Changes to a minibinder against a bacterial DUF86 domain-containing protein

Our target is a bacterial DUF86 domain-containing protein: MVSVEKITDKFSQLDEFLLILKGMQSTPLEAFLGDKILIGSAKYYLQVSIECCLDIANHIIAAETFRAPRDYADSFKVLEEHAILNADQGIKLRQMAKFRNRLVHLYGEIDDAYLYEFVSKDLQDILDFKKVIAAKFLTPPEASSNESPQRR

Our starting minibinder, the first baseline, is: MRRYTRREIALALIFFDATGDETYREIAIEALAPESESGLTAAEARDLYENDPIEFFRILRETP

Modelled complex:
């Protein structure tokens, strides 16, 4: 059975990582390339952000008793097969899982300018995953009584 | 304003990211300020969210 608590906790961790990564987007490319600590942080936070998405995908797969994925990228294919992700998301997220394998597998194999491009442009794929999962499995918190009648 | 649990605050931030609706972020910031510790104002909580997310989420994790 899918755990709302597990999804919420994992996405809360992801929100922290995404805010840190988004903060790096204000750094110009040349400053980024000259900062070994910032490069290392970007690699780490991107890796753990992608792992949050994989952890959630695998949780849903196990809780719904879907077929066992063959590898990390296949976890997103399984979600696509069950219409949790559409085909476009499935393609993008499988590519993201392959990129994560490069982040982990061989240190320094990734061009740092390419890493910067990924942080600048591909965080949206992670946000879109959150949107879909939140819409399907989570319920927004009830707001306190606020400005529901917008009169003034 | 009613009390919000850690999970409800986390949900608000999740739905802020998912929808772009600033109301969710404001709920979470204002709820975190009075719930997490005495003396943290909404302005201070917003500053942490924007400029020190490690500290913001550390405080959130410690919220009951």
């Amino acid at each position: 059975m899918v755990s709302v608590e597990k999804i919420t906790d994992k996405f809360s961790q992801l929100d922290e990582f995404l805010l840190i990564l988004k903060g790096m987007q204000s750094t110009p490319l040349e400053a980024f390339l000259g900062d070994k600590i910032l490069i290392g942080s970007a690699k780490y936070y991107l890796q753990v952000s992608i792992e949050c998405c994989l952890d959630i995908a695998n949780h849903i797969i196990a809780a719904e008793t879907f077929r066992a994925p063959r590898d990390y990228a296949d976890s997103f294919k399984v979600l696509e097969e069950h219409a949790i992700l559409n085909a476009d998301q499935g393609i993008k997220l499988r590519q993201m899982a392959k990129f994560r394998n490069r982040l982990v597998h061989l240190y320094g194999e990734i061009d740092d300018a390419y890493l910067y491009e990924f942080v600048s442009k591909d965080l949206q794929d992670i946000l879109d995953f959150k949107k879909v999962i939140a819409a399907k499995f989570l319920t927004p918190p009830e707001a306190s009584s606020n400005e529901s009648p917008q009169r003034r | 304003m009613r009390r919000y649990t850690r999970r409800e605050i986390a949900l608000a931030l999740i739905f802020f990211d998912a929808t772009g609706d600033e109301t969710y972020r404001e709920i979470a910031i204002e709820a975190l300020a009075p719930e997490s510790e005495s003396g943290l104002t909404a302005a201070e909580a917003r500053d942490l969210y924007e400029n020190d997310p490690i500290e913001f989420f550390r405080i959130l994790r410690e919220t009951p």

All the structures and binding outcomes here are computed predictions, and none comes from an experiment.

1. We begin with I54Y, which is expected to be a weaker binder than the baseline. Ile54, in the binder's fourth helix, rests against the target's Ile20. With tyrosine there, the binder cannot be placed with confidence. Perhaps the large ring fits poorly where two aliphatic side chains meet.

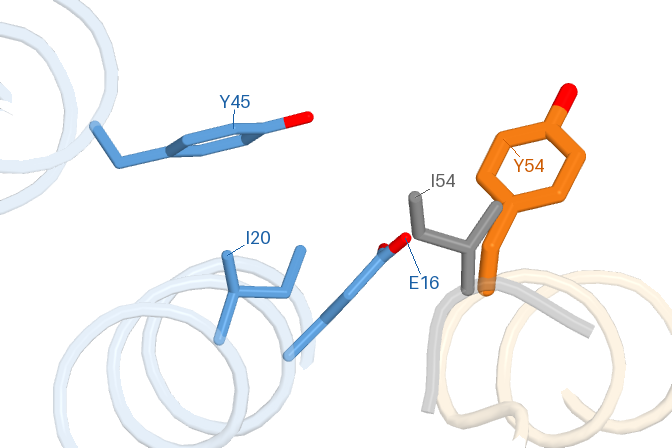
I54Y, with the old side chain in gray, the new one in orange, and target residues Glu16, Ile20 and Tyr45 in blue. In every panel, a dashed line is a polar contact in that particular model; the text counts only contacts that most of the models share.

2. F57W is also predicted to bind more weakly. Phe57, in the same helix, lies across the target's Asp15, Glu16 and Leu19. The mutant has no reliable pose, so we can only suspect that tryptophan is too bulky here.

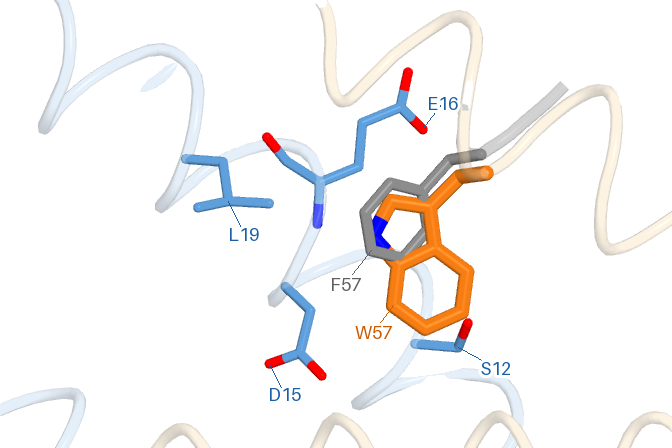
F57W laid onto the baseline pose, beside target Ser12, Asp15, Glu16 and Leu19.

3. With Y24M+Y49R, we again expect a weaker binder. In the baseline, Tyr24 of helix 2 meets the target's Pro140 and Pro141, while Tyr49 of helix 3 meets its Leu19. Rings suit such nonpolar surfaces, but both go at once and the binding mode becomes uncertain, so we cannot divide the blame.

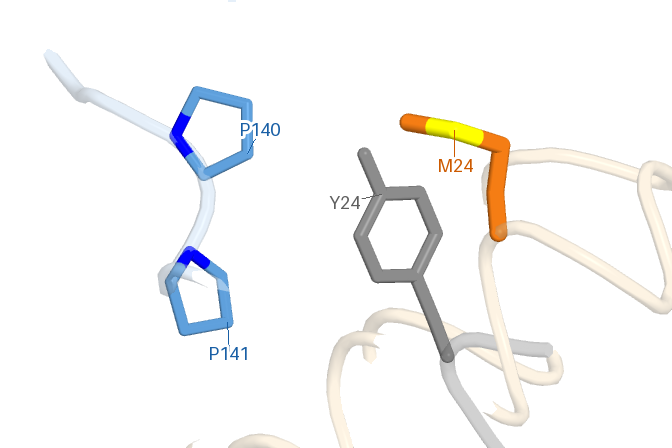
Y24M laid onto the baseline pose, beside target Pro140 and Pro141.

4. F15Q lowers the expected binding strength. Phe15, in helix 1, sits against the target's Ala134, Leu138, Thr139 and Pro140. Flexible, polar glutamine is probably a poor match for this largely nonpolar patch, and no convincing complex emerges.

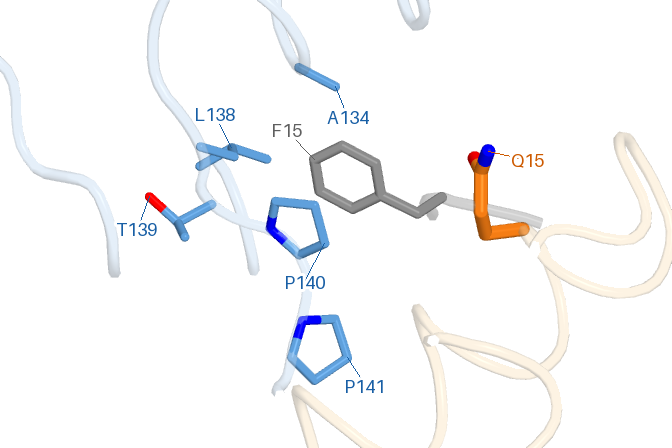
F15Q laid onto the baseline pose, with target Ala134 and Leu138 through Pro141.

5. F15Y+D17L is expected to be a weaker binder too. Asp17, in helix 1, touches the target's Leu127 and forms a salt bridge with its Lys130, although it also lies near the like charge of target Asp15. Leucine can make no polar contact, and tyrosine adds a hydroxyl to the ring at position 15. The pose is unresolved, and either change could be responsible.

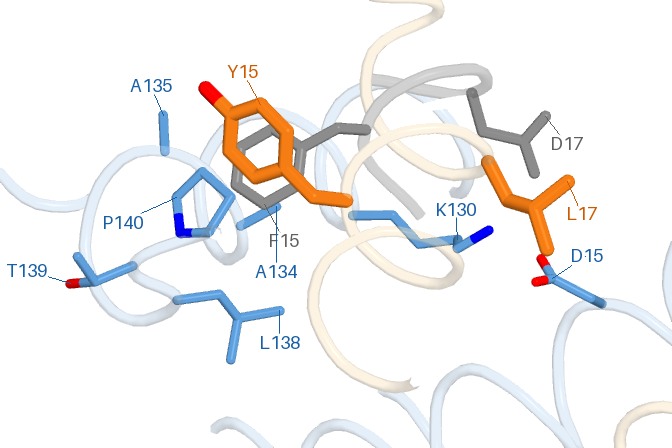
F15Y+D17L, with target residues including Asp15, Lys130, Ala134 and Leu138.

6. For I54V+R61L, the prediction is a weaker binder. Both changes lie in helix 4: valine shortens the side chain facing target Ile20, and leucine removes the charge that pairs with target Glu16. Losing that salt bridge is a plausible cost, but the changes are not separated and the mutant's placement is unreliable.

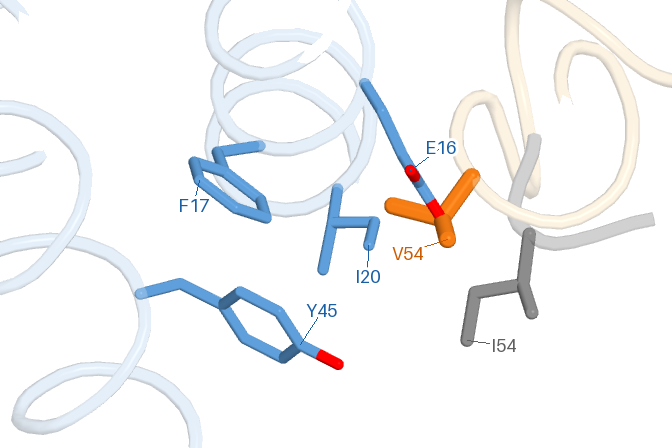
I54V laid onto the baseline pose, near target Glu16, Phe17, Ile20 and Tyr45.

7. A12F+A18V is expected to be a much stronger binder. In helix 1, Ala12 only grazes the target's Pro141, whereas Phe12 lies against both Pro141 and Ala143. Ala18 rests on target Lys131, while Val18 lightly brushes Lys131, Ala134 and Ala135. Elsewhere, binder Asp17 settles against target Lys130, and binder Leu11 and Tyr24 lose touch with target Leu138 and Pro140, respectively. The new ring is a tempting explanation, but the credit belongs to the pair. Both changes enter the baseline.

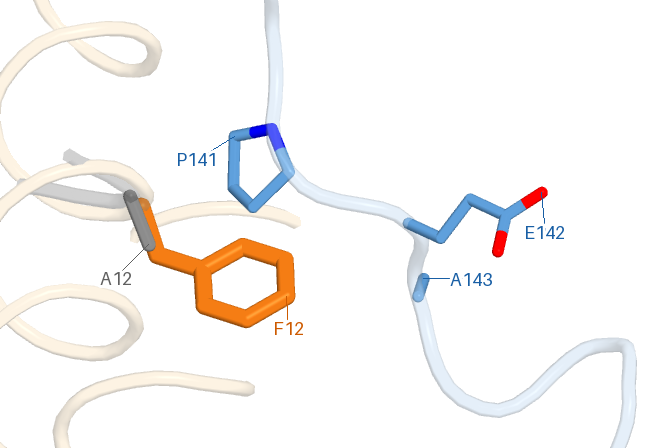
A12F beside target Pro141, Glu142 and Ala143.

8. From D17S we expect a much stronger binder than this new baseline. Serine trades the salt bridge to target Lys130 for a hydrogen bond and removes the negative charge near target Asp15. It probably relieves repulsion while keeping a polar link, which leucine could not offer. Meanwhile, binder Arg6, Val18 and Tyr24 gain contacts with target Asp9, Lys130 and Pro141, respectively, and binder Arg7 and Leu11 leave target Thr8. We carry D17S forward.

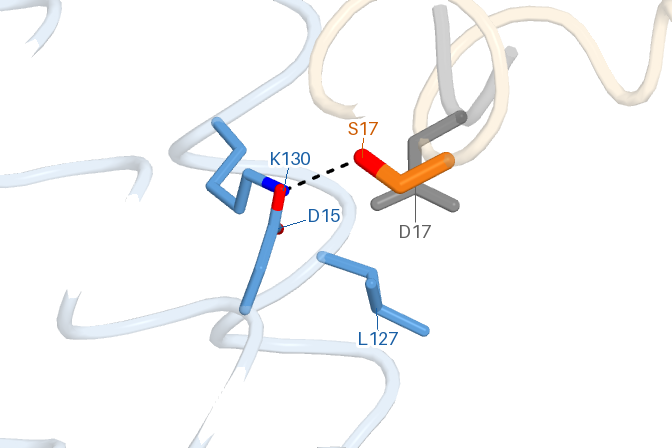
D17S with target Asp15, Leu127 and Lys130.

9. I54T leaves expected binding about the same, so the baseline keeps isoleucine. Where Ile54 rests on target Ile20, threonine only skims Glu16 and Ile20, and binder Leu11 regains target Thr8. This position seems to accept a small branched residue more readily than a large ring.

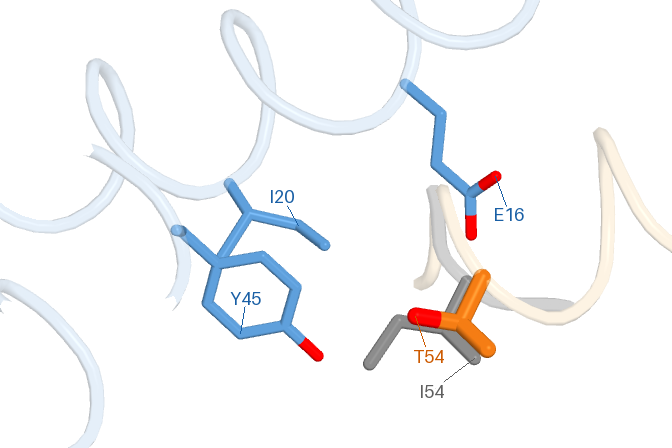
I54T near target Glu16, Ile20 and Tyr45.

10. E30D is expected to be neither a stronger nor a weaker binder, and the baseline stands. Neither acid makes a lasting target contact from this site in helix 2. A new contact between binder Tyr4 and target Ser144 brings no evident benefit.

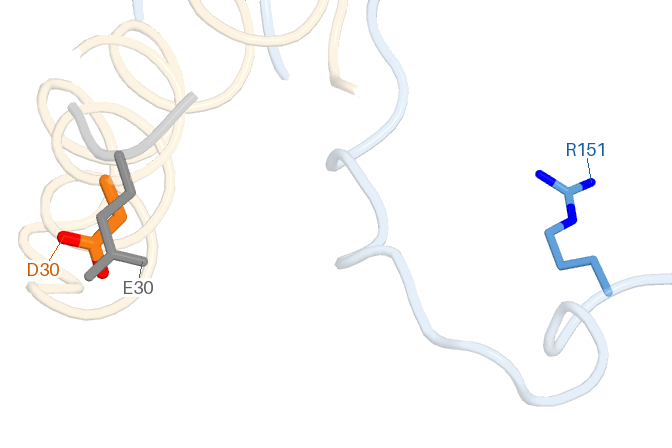
E30D shown with target Arg151.

11. Y49M gives a much weaker predicted binder. Methionine still touches the target's Leu19, as tyrosine does, so the contacts do not explain the drop. The broad, rigid ring may supply something that a flexible chain cannot.

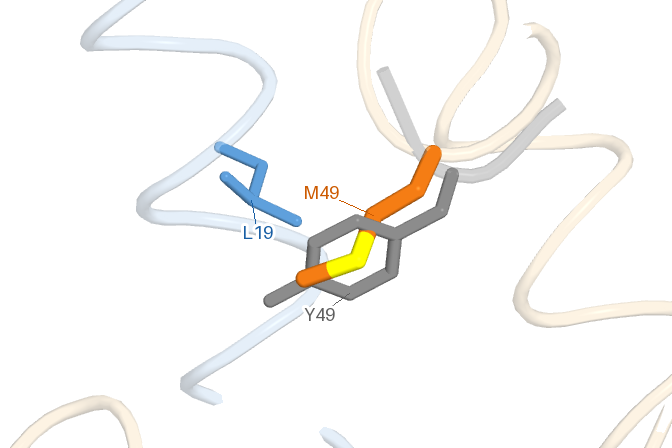
Y49M beside target Leu19.

12. I14Y+V18E is likewise expected to be a far weaker binder. In helix 1, Ile14 sits against target Thr8 and Phe11, and Val18 against target Lys130 and Lys131. The mutant finds no dependable pose, even though glutamate might seem a natural partner for lysines. Tyrosine may crowd its site, or glutamate may sacrifice nonpolar contact with the lysine stems.

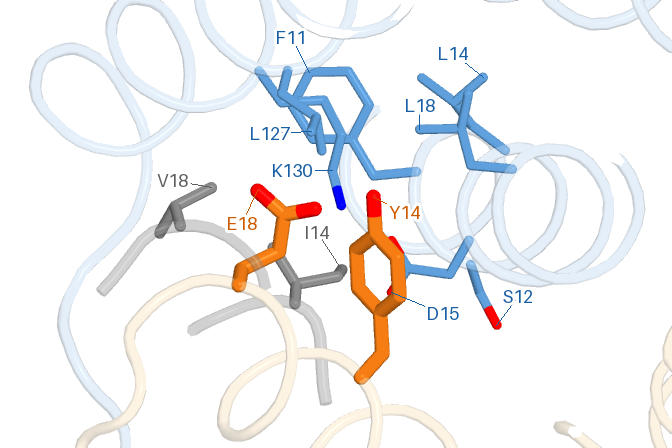
I14Y+V18E laid onto the baseline pose, with target residues including Phe11, Asp15, Leu127 and Lys130.

13. F15Y on its own is predicted to bind about as well as the baseline, and is not kept. The ring retains its contacts with target Leu138 through Pro141 and adds a hydrogen bond to the backbone of Ala134. This casts suspicion on D17L in mutant 5, although the baseline has changed since then.

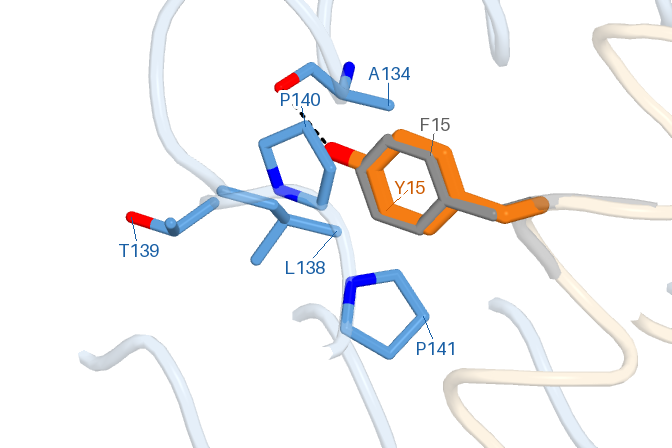
F15Y with target Ala134 and Leu138 through Pro141.

14. With F15W, expected binding again holds level, and Phe15 stays. Tryptophan covers the same target stretch and also reaches Ala134, while the salt bridge from binder Arg6 to target Asp9 disappears. Set beside the glutamine result, this suggests that the site favors an aromatic ring and is tolerant about its size.

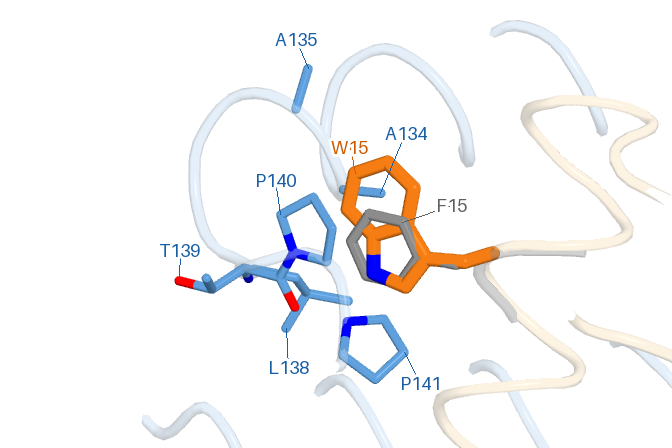
F15W with target Ala134, Ala135 and Leu138 through Pro141.

15. T23S makes essentially no difference to predicted binding, so the baseline is unchanged. Neither threonine nor serine steadily engages the target from this position in helix 2, which may be why the methyl group is dispensable.

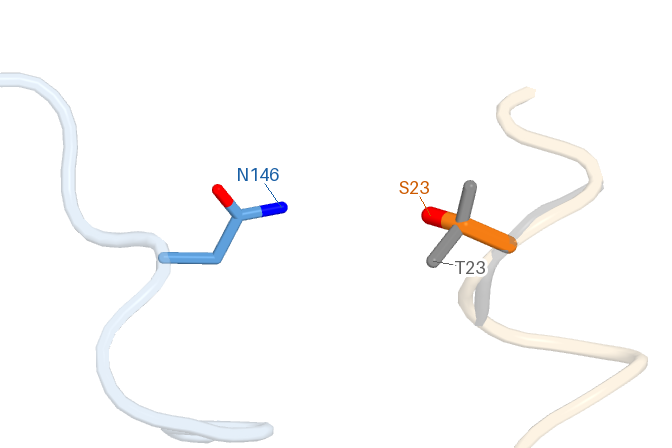
T23S shown with target Asn146.

16. P34R is expected to be a stronger binder, and it joins the baseline. Neither proline nor arginine holds a steady target contact from this helix 2 site. Elsewhere, binder Tyr4 loses a hydrogen bond to the backbone of target Ser144, and binder Arg6 loses its salt bridge to target Asp9. The contacts therefore do not account for the gain. Replacing proline might ease the local backbone, but that is conjecture.

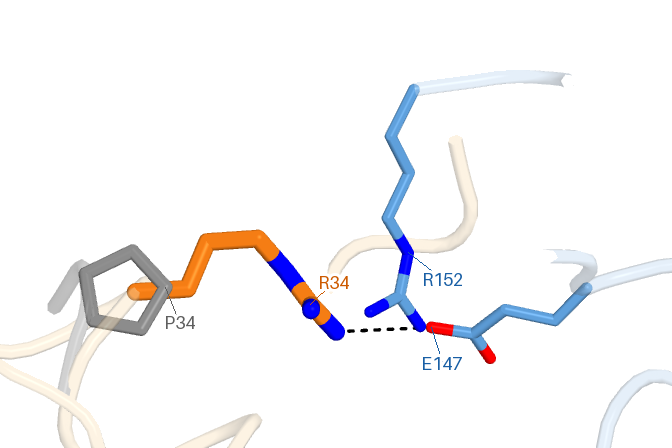
P34R shown with target Glu147 and Arg152.

The best design overall carries A12F+D17S+A18V+P34R and is expected to be a much stronger binder than the start: MRRYTRREIALFLIFFSVTGDETYREIAIEALARESESGLTAAEARDLYENDPIEFFRILRETP

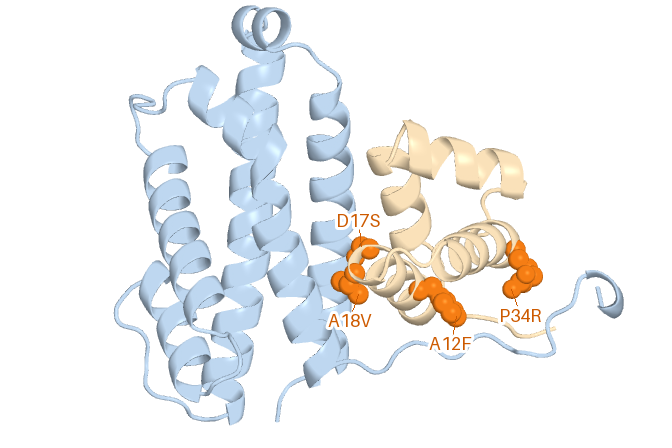
The final complex, with the target in pale blue, the binder in pale orange, and the side chains that differ from the start as orange spheres.

So what does this target want from a binder? Along helix 1, the predictions favor aromatic rings against the target loop running from Leu138 to Ala143. Phenylalanine, tyrosine and tryptophan all serve at binder position 15, and Phe12 is favored together with Val18, which rests on target Lys130 and Lys131. Binder Leu11, Tyr24 and Ile27 also line the loop, while Ile14 meets target Thr8 and Phe11. At binder position 17, the preference is for a small, neutral, polar side chain that can hydrogen bond to target Lys130 without repelling target Asp15.

Against the target helix bearing Glu16, Leu19 and Ile20, the predictions favor keeping the binder's Tyr49 and Phe57, with a compact branched residue at position 54. The best design also retains the salt bridge from binder Arg61 to target Glu16.

The predictions argue against glutamine at binder position 15, methionine at 49, tyrosine at 54 and tryptophan at 57. They also disfavor Y24M+Y49R, F15Y+D17L, I54V+R61L and I14Y+V18E, though those verdicts apply to the pairs. Conservative changes at positions 23 and 30, which lack steady target contacts, are expected to matter little.